# Substitutions in a nanobody modelled against the glucose PTS transporter subunit EIIB

The target was the EIIB subunit of a glucose PTS transporter from Lactobacillales: TEYTDREVQYKKTGGYDAPGILAALGGQENIQAIDNCITRLRLVLADANKVDDDKLKQLGALGVVHLDAQNVQVIIGTKVTTVRNQLEMILG

The starting binder was a 118-residue nanobody: QVQLQESGGGLVQAGGSLRLSCAGSGRLSDNFEVAWFRQAPGKEREFVSSIDLRYGQKVYRDSVKGRFTIARDNAANAVYLQMNSLKPEDTAVYYCAADDWRERAAYWGQGTQVTVSS

The two are predicted to dock like this:
């Protein structure tokens, strides 16, 4: 029943590292807007080329969709609202 | 307003196929994301697949990739989930959910049971 401190925190928060996700999106200065649906973050970015898709998937994203040079969707799943709220707390 | 009704569940042998349908009573416009979730007894509800109706972008959880296909059927005002090569671990109640992100309104169906026997 025992997990490492990081693994316990991961399961409690749905497996997301909001500061890490923000960095993988190109940092705070790259974010122009954040919204979400039932599974996806819908992001407007200054430059979608700064997104590290592989890192987002390592951080728990189920997929990354580049719609154009500014519009990116990150599929989170059932915890999308939690992730959006955590990101918004950092962006403050 | 949209009401969702799932259909197509049932009992099937491992390796078999089922097609689930999620039909909307109101129009599922291009502003919707439609997703399938599932929940086995004693477990948390988990994501299975989703489709963005504006862009047609589909996502699958890793364990169903290559076996399940999600697609829109505009004529039926529905989204279906084709489930092939079913495994006992796919046994669950499958739920359809739809979210009109512009209206910030989410809708859920009541679920349909899928049971895969070994």
């Amino acid at each position: 029943t025992e997990y490492t401190d990081r693994e316990v925190q991961y399961k409690k928060t749905g497996g997301y590292d909001a500061p890490g996700i923000l960095a993988a999106l190109g940092g705070q200065e790259n974010i122009q807007a954040i919204d979400n649906c039932i599974t996806r973050l819908r992001l407007v970015l200054a430059d979608a080329n700064k997104v590290d898709d592989d890192k987002l998937k390592q951080l728990g994203a189920l997929g990354v969709v580049h719609l154009d040079a500014q519009n990116v969707q990150v599929i989170i799943g059932t915890k999308v609202t939690t992730v959006r709220n955590q990101l918004e707390m950092i962006l403050g | 307003q949209v009401q969702l009704q799932e259909s197509g569940g049932g009992l099937v042998q491992a390796g078999g196929s089922l097609r689930l349908s999620c039909a909307g009573s109101g129009r599922l416009s291009d502003n919707f994301e439609v997703a399938w979730f599932r929940q086995a007894p004693g477990k948390e509800r988990e994501f299975v697949s989703s489709i963005d109706l504006r862009y047609g972008q589909k996502v699958y959880r890793d364990s169903v990739k290559g076996r399940f296909t999600i697609a829109r059927d505009n004529a039926a005002n529905a989204v279906y989930l084709q489930m092939n090569s079913l495994k006992p671990e796919d046994t669950a109640v499958y739920y359809c959910a739809a979210d009109d992100w512009r209206e910030r309104a989410a809708y859920w169906g009541q679920g349909t049971q899928v049971t895969v026997s070994s």

The target site centred on a loop, Cys37–Ile38–Thr39, flanked by strand residues Asp35, Arg40 and Arg42. Leu62, Val65, Leu67 and Ile75 offered hydrophobic surface, and a helix contributed Arg84. All structures and binding changes were computed, and none was confirmed by measurement.

Each mutant was made from the best design so far, called the baseline, and compared with it. All substitutions were in the binder. Numbering is sequential along each chain and follows no antibody scheme.

## Arg104→Lys

Arg104, in CDR3, formed a salt bridge with target Asp35 but lay near the like charge of target Arg84. The Lys variant was predicted to bring no gain and no loss, and the baseline stood. Lysine kept both the bridge and the repulsive neighbour, which probably explains the tie.

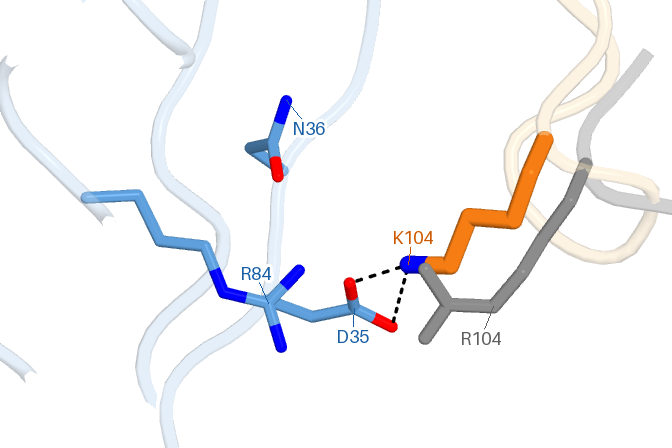
Arg104→Lys near target Asp35 and Arg84, with the old side chain gray, the new one orange and target residues blue. Each close-up shows one of several predicted models, with close polar atoms joined by dashes; the description keeps to bonds found in a majority of the models.

## Glu33→Ala/Ser50→Asn/Arg104→Tyr

Glu33, in CDR1, lay along target residues 37–40, hydrogen-bonding to the backbone of Ile38 and Thr39 and to the Thr39 side chain, and pairing with Arg40. Ser50, in CDR2, also hydrogen-bonded to target Arg40, while Arg104 paired with target Asp35. Together, the substitutions appeared to strongly disfavor predicted binding. No reliable pose emerged. Alanine could make none of glutamate's side-chain bonds, a plausible cause.

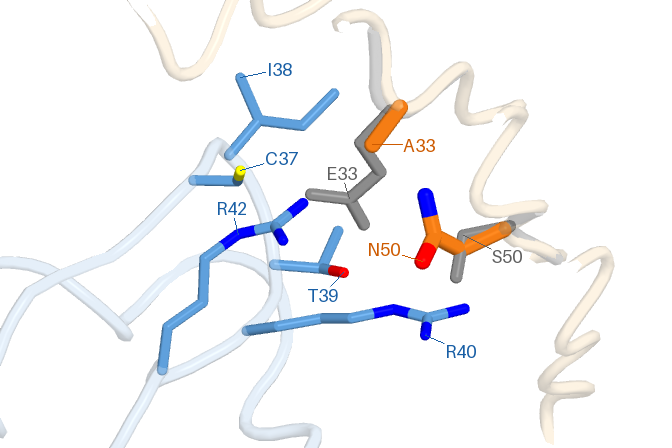
Glu33→Ala/Ser50→Asn, laid onto the baseline pose, beside target residues 37–40.

## Glu33→Tyr/Ser50→Asp/Asp99→Phe

Here the two Arg40 partners changed along with CDR3 Asp99, which touched target Cys37 and accepted a backbone hydrogen bond from Ile38. This mutant was a clear loser, with far weaker predicted binding. Its placement was uncertain, perhaps because aromatic rings had displaced both carboxylates facing the target loop.

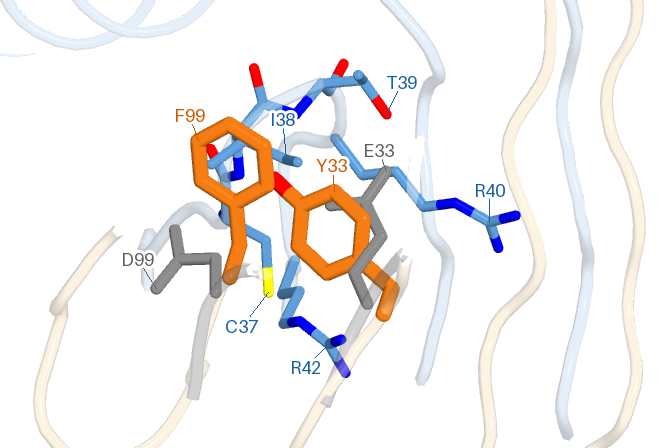
Glu33→Tyr/Asp99→Phe, superimposed on the baseline pose, with target Cys37, Ile38 and Arg40.

## Glu33→Leu/Ser50→Thr/Trp101→Phe

Besides Glu33 and Ser50, this mutant altered CDR3 Trp101, which rested against target Cys37 and Arg42. The combination hurt predicted binding and gave no dependable complex. Leucine offered bulk without hydrogen bonds, although the smaller ring at 101 or the branched threonine may also have mattered.

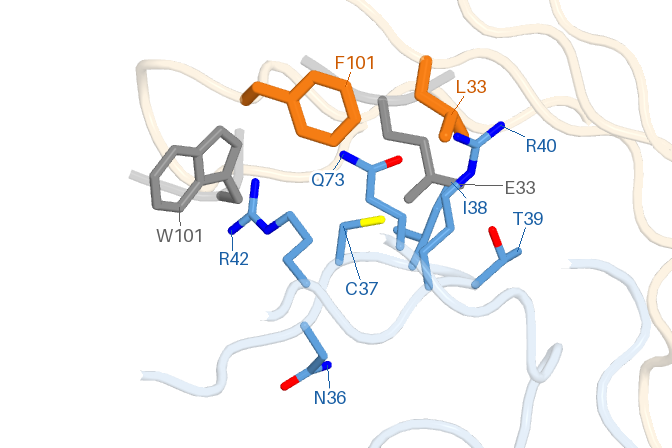
Glu33→Leu/Trp101→Phe near target Cys37, Arg40 and Arg42.

## Tyr55→His

Tyr55, in CDR2, lay against target Leu67. After the substitution, expected affinity was about level with the baseline, which was retained. Histidine kept the contact, suggesting that a smaller ring could serve here.

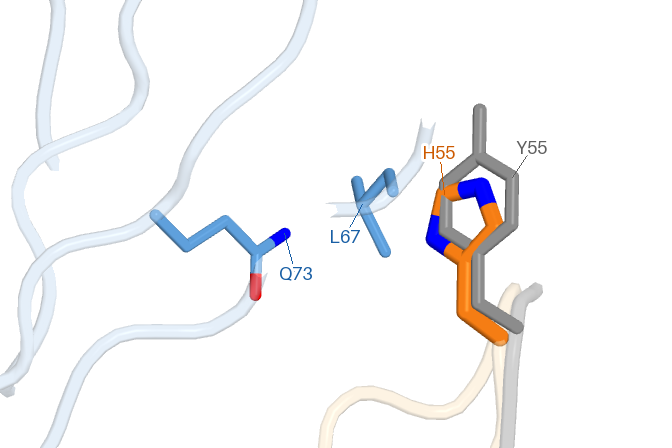
Tyr55→His beside target Leu67 and Gln73.

## Asp99→Asn/Arg104→Tyr

Asp99 bonded to the target's Ile38 backbone, and Arg104 paired with target Asp35. The variant was dropped, being predicted to bind far worse. It could not be placed with confidence. Asparagine is a weaker hydrogen-bond acceptor than aspartate, and tyrosine is bulky, so either could have been responsible.

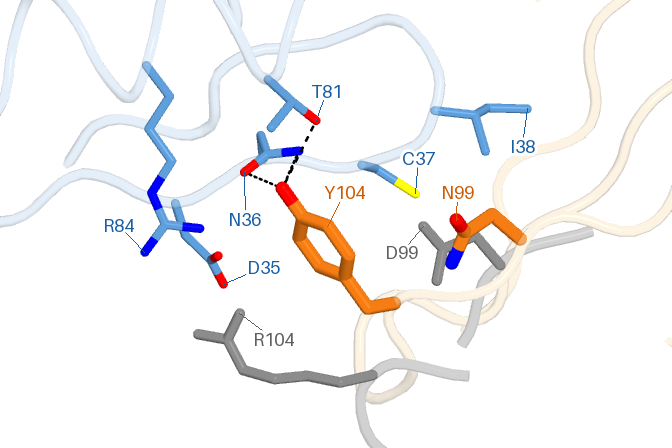
Asp99→Asn/Arg104→Tyr near target Asp35, Ile38 and Arg84.

## Ala35→Ser/Ile51→Val

Binder Ala35, in CDR1, touched target Ile38, while Ile51, in CDR2, only grazed target Arg40. Taken together, these modest substitutions appeared to disfavor binding in the model. The pose became unreliable. A hydroxyl may have suited the hydrophobic Ile38 poorly, or valine may have altered the nanobody's internal packing.

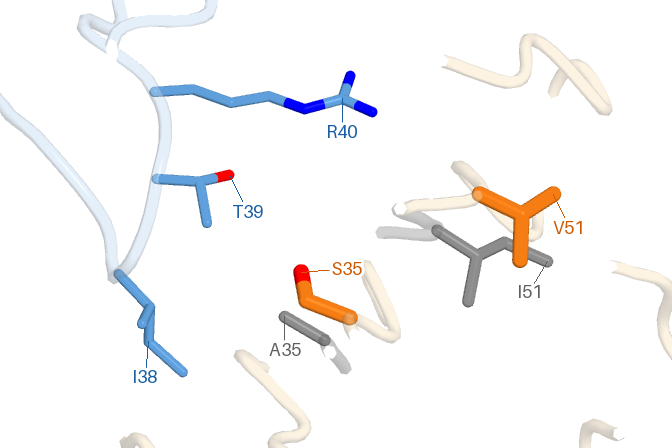
Ala35→Ser/Ile51→Val with target Ile38, Thr39 and Arg40.

## Asp52→Lys/Tyr55→Glu/Arg104→Ala

Asp52, in CDR2, formed a salt bridge with target Arg42 and a hydrogen bond with Gln73. Tyr55 covered target Leu67, and Arg104 paired with target Asp35. The mutant lost heavily in predicted binding, and no trustworthy pose remained. Lysine facing arginine would turn attraction into repulsion, a likely contributor among the three changes.

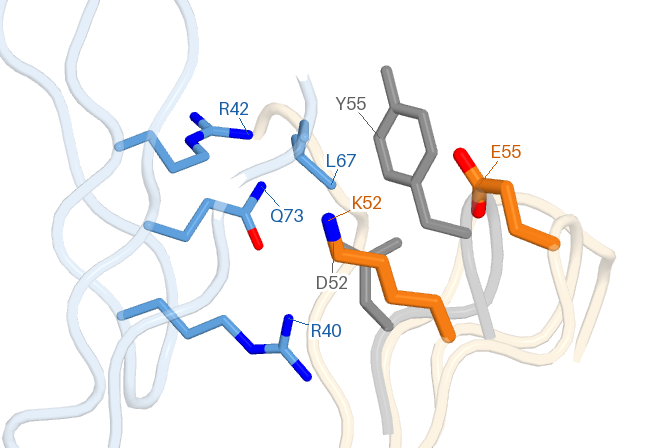
Asp52→Lys/Tyr55→Glu near target Arg42, Leu67 and Gln73.

## Gln57→Thr/Arg104→His

Gln57, in CDR2, made a backbone hydrogen bond with target Arg40 and touched Val65, while Arg104 sat near target Asp35 and Arg84. The pair helped predicted binding and became the baseline.

Thr57 kept the old contacts and added another hydrogen bond to target Arg40. His104 hydrogen-bonded to target Asp35 and, being largely neutral, presumably eased the repulsion from Arg84. Binder Phe37 and Ala97 also gained contact with target Ile38. Neither substitution could be credited alone.

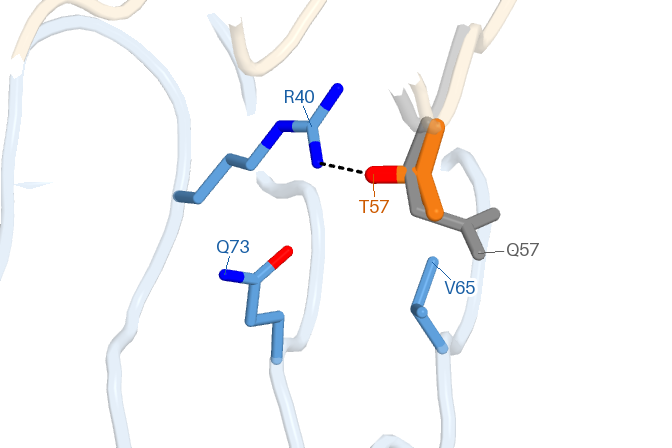
Gln57→Thr beside target Arg40 and Val65.

## Lys58→Pro/Asp99→His

Lys58, in CDR2, scarcely reached target Arg40, whereas Asp99 bonded to the target's Ile38 backbone. After these substitutions, expected affinity fell below the baseline. His99 still touched target Cys37 and Ile38 but lost the hydrogen bond. That loss may have been the cause, though proline could also have strained the binder's backbone.

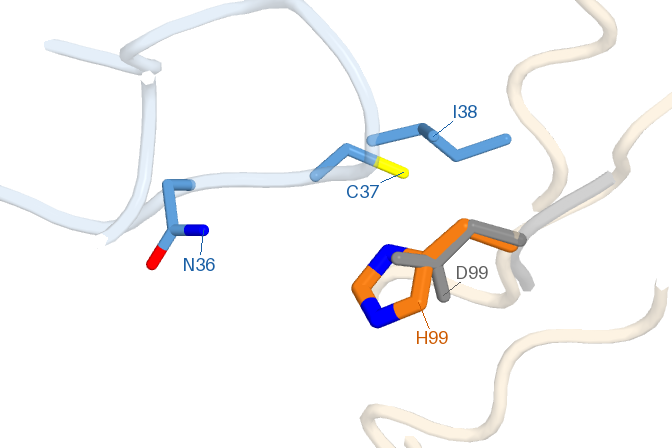
Asp99→His beside target Cys37 and Ile38.

## Ser50→Gln/His104→Asn

Ser50 and His104 hydrogen-bonded to target Arg40 and Asp35, respectively. This variant was discarded for much poorer predicted binding. Its orientation was unresolved. Both replacements could form hydrogen bonds, so geometry may have been the problem, with glutamine too long for the space serine had occupied.

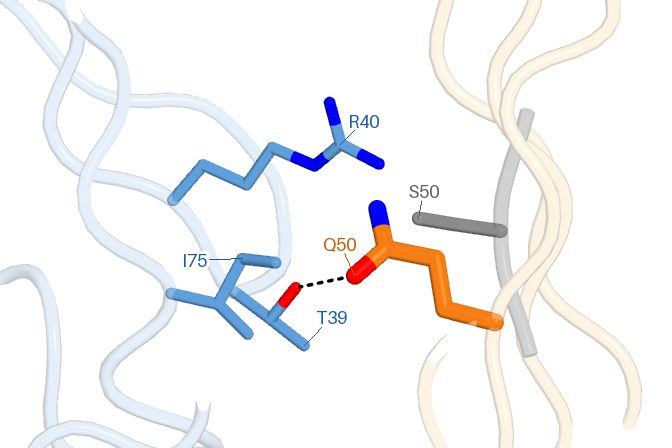
Ser50→Gln near target Thr39, Arg40 and Ile75.

## Glu33→Tyr/Val59→Arg/Trp101→Lys

Glu33 gripped the target loop, Val59 in CDR2 met target Ile75, and Trp101 lay against target Arg42. Collectively, the substitutions appeared highly unfavorable for computed binding. No convincing pose was found. Removing an acid and adding two positive charges probably suited this arginine-bearing surface badly.

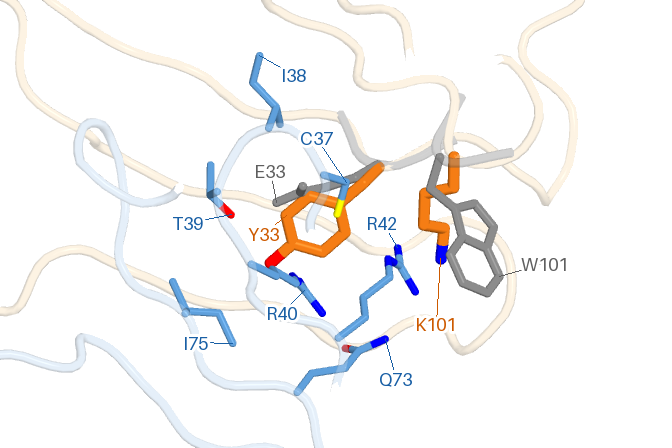
Glu33→Tyr/Trp101→Lys, overlaid on the baseline pose, with target Ile38, Arg40 and Arg42.

## Lys58→Ala

Lys58 had only marginal contact with target Arg40. Alanine was a winner for predicted binding and was carried forward. The contacts were unchanged and did not explain the gain. Removing a positive charge near Arg40 may have helped; if so, the earlier proline's similar benefit was outweighed by its rigidity or by His99.

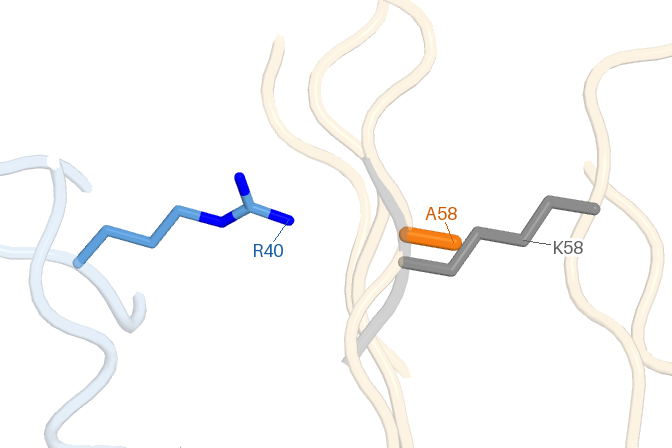
Lys58→Ala near target Arg40.

## Tyr55→Arg

The Tyr55 ring still rested on target Leu67. Replacing it with arginine hurt predicted binding, and the mutant was set aside. The contact survived, so its loss was not the explanation. Since histidine had been tolerated, this spot may prefer a largely uncharged ring to a flexible cation.

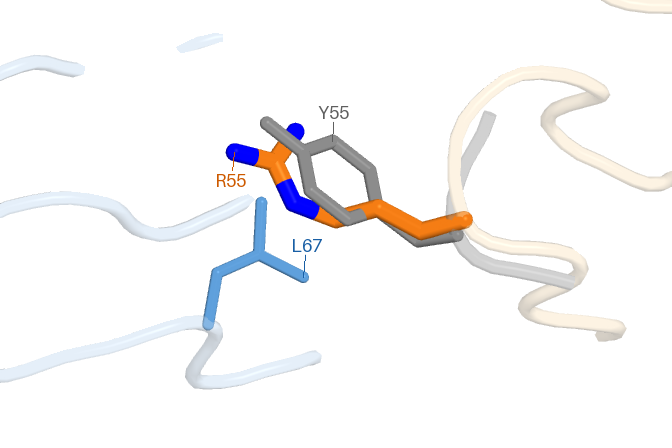
Tyr55→Arg beside target Leu67.

## Ser50→Glu/Ala106→Ser

Ser50 now bonded to target Arg40 through both backbone and side-chain interactions, while Ala106, in CDR3, merely brushed target Ile38. After the substitutions, expected affinity dropped far below the baseline, and the pose was uncertain. Glutamate might have paired with Arg40 but perhaps lacked room. Every larger residue tried at 50 had accompanied a loss, though never as the sole change.

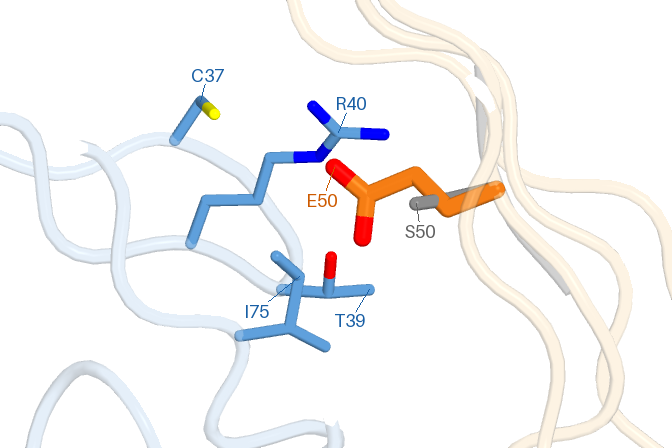
Ser50→Glu, placed on the baseline pose, near target Thr39, Arg40 and Ile75.

## Asp30→Asn/Gly56→Asp/Asp99→Glu

Asp30, in CDR1, and Gly56, in CDR2, had no persistent target contacts, while Asp99 touched target Cys37 and bonded to the Ile38 backbone. The variant was a keeper, predicted to bind better, and became the baseline.

Glu99 preserved aspartate's contacts, and the other two positions still made no steady ones, leaving the gain unexplained. A longer carboxylate arm may have fitted better, or Asp56 may have attracted the target's arginines from a distance.

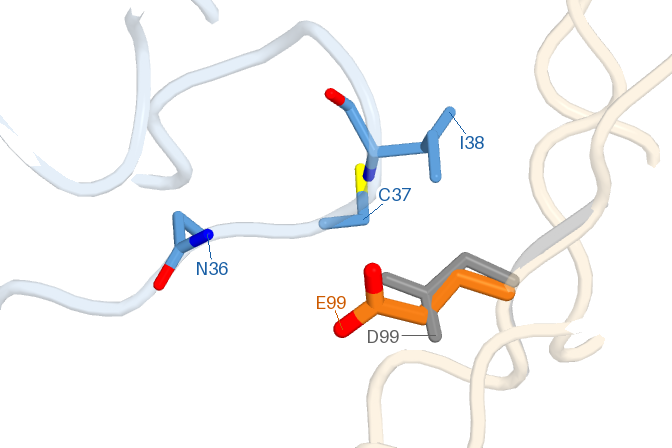
Asp99→Glu beside target Cys37 and Ile38.

## Asp52→Ala/Thr57→Asn/Ala106→Glu

Asp52 engaged target Arg42 and Gln73, Thr57 met target Arg40 and Val65, and Ala106 grazed target Ile38. As a set, the substitutions appeared to disfavor predicted binding. Ala52 lost both polar bonds, and Asn57 kept its Arg40 bonds but left Val65. Closer packing of Glu106 against Ile38 apparently did not compensate.

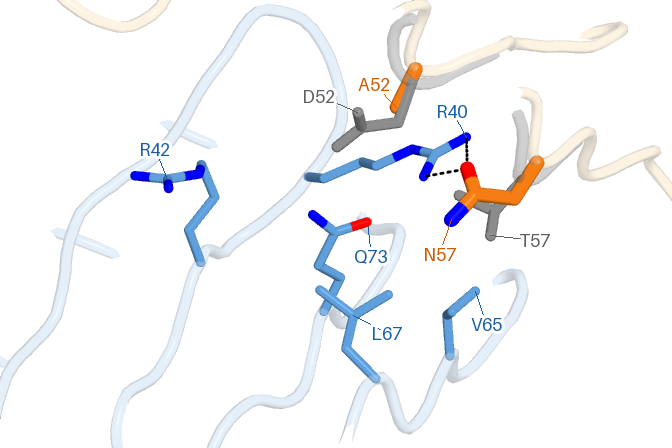
Asp52→Ala/Thr57→Asn near target Arg40, Arg42, Val65 and Gln73.

## Glu33→Asp/Ile51→Met/Val59→Ala

Glu33 joined the target loop to Arg40, Ile51 lay at the edge of that arginine, and Val59 touched target Ile75. The mutant was a loser by a wide predicted margin. Asp33 kept the loop hydrogen bonds but lost the Arg40 salt bridge, while Ala59 still reached Ile75. New contacts from binder Ser50 to target Thr39 and binder Phe47 to target Gly77 did not rescue it. Aspartate was probably too short to serve both loop and arginine, although its effect was not isolated.

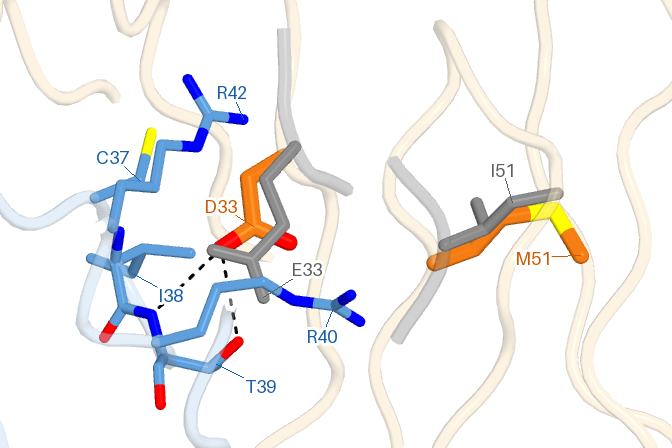
Glu33→Asp/Ile51→Met beside target residues 37–40.

## The final design

The best design carried Asp30→Asn/Gly56→Asp/Gln57→Thr/Lys58→Ala/Asp99→Glu/Arg104→His. It was predicted to bind far better than the start, with moderate confidence in the modelled interface.

Its sequence was: QVQLQESGGGLVQAGGSLRLSCAGSGRLSNNFEVAWFRQAPGKEREFVSSIDLRYDTAVYRDSVKGRFTIARDNAANAVYLQMNSLKPEDTAVYYCAAEDWREHAAYWGQGTQVTVSS

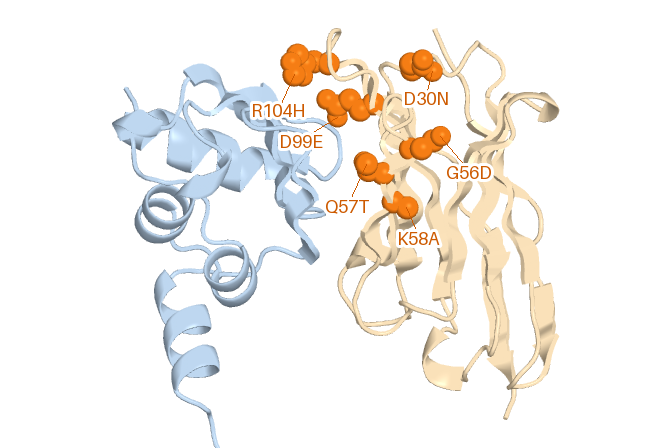
The final complex, with the target pale blue, the binder pale orange and the substituted side chains as orange spheres.

## What the target favored

The predictions favored carboxylates facing the target's Cys37–Thr39 loop: glutamate at binder position 33, long enough to reach Arg40 too, and glutamate or aspartate at 99. Small hydroxyl residues, Ser50 and Thr57, also bonded to target Arg40, and Asp52 paired with target Arg42 and Gln73. His104 engaged target Asp35 without setting a full positive charge beside Arg84.

Hydrophobic contacts surrounded these bonds. Binder Phe37, Ala97 and Trp108 met target Ile38, binder Phe47 and Val59 met target Ile75, and Trp101 lay against target Arg42. A ring at 55 suited target Leu67.

The predictions argued against shortening Glu33, enlarging Ser50, removing the acids at 33, 52 or 99, and placing positive charge at 55 or near the target's arginines. Only the preferences for alanine over lysine at 58 and tyrosine over arginine at 55 came from single substitutions; the rest were inferred from combined mutants and modelled contacts.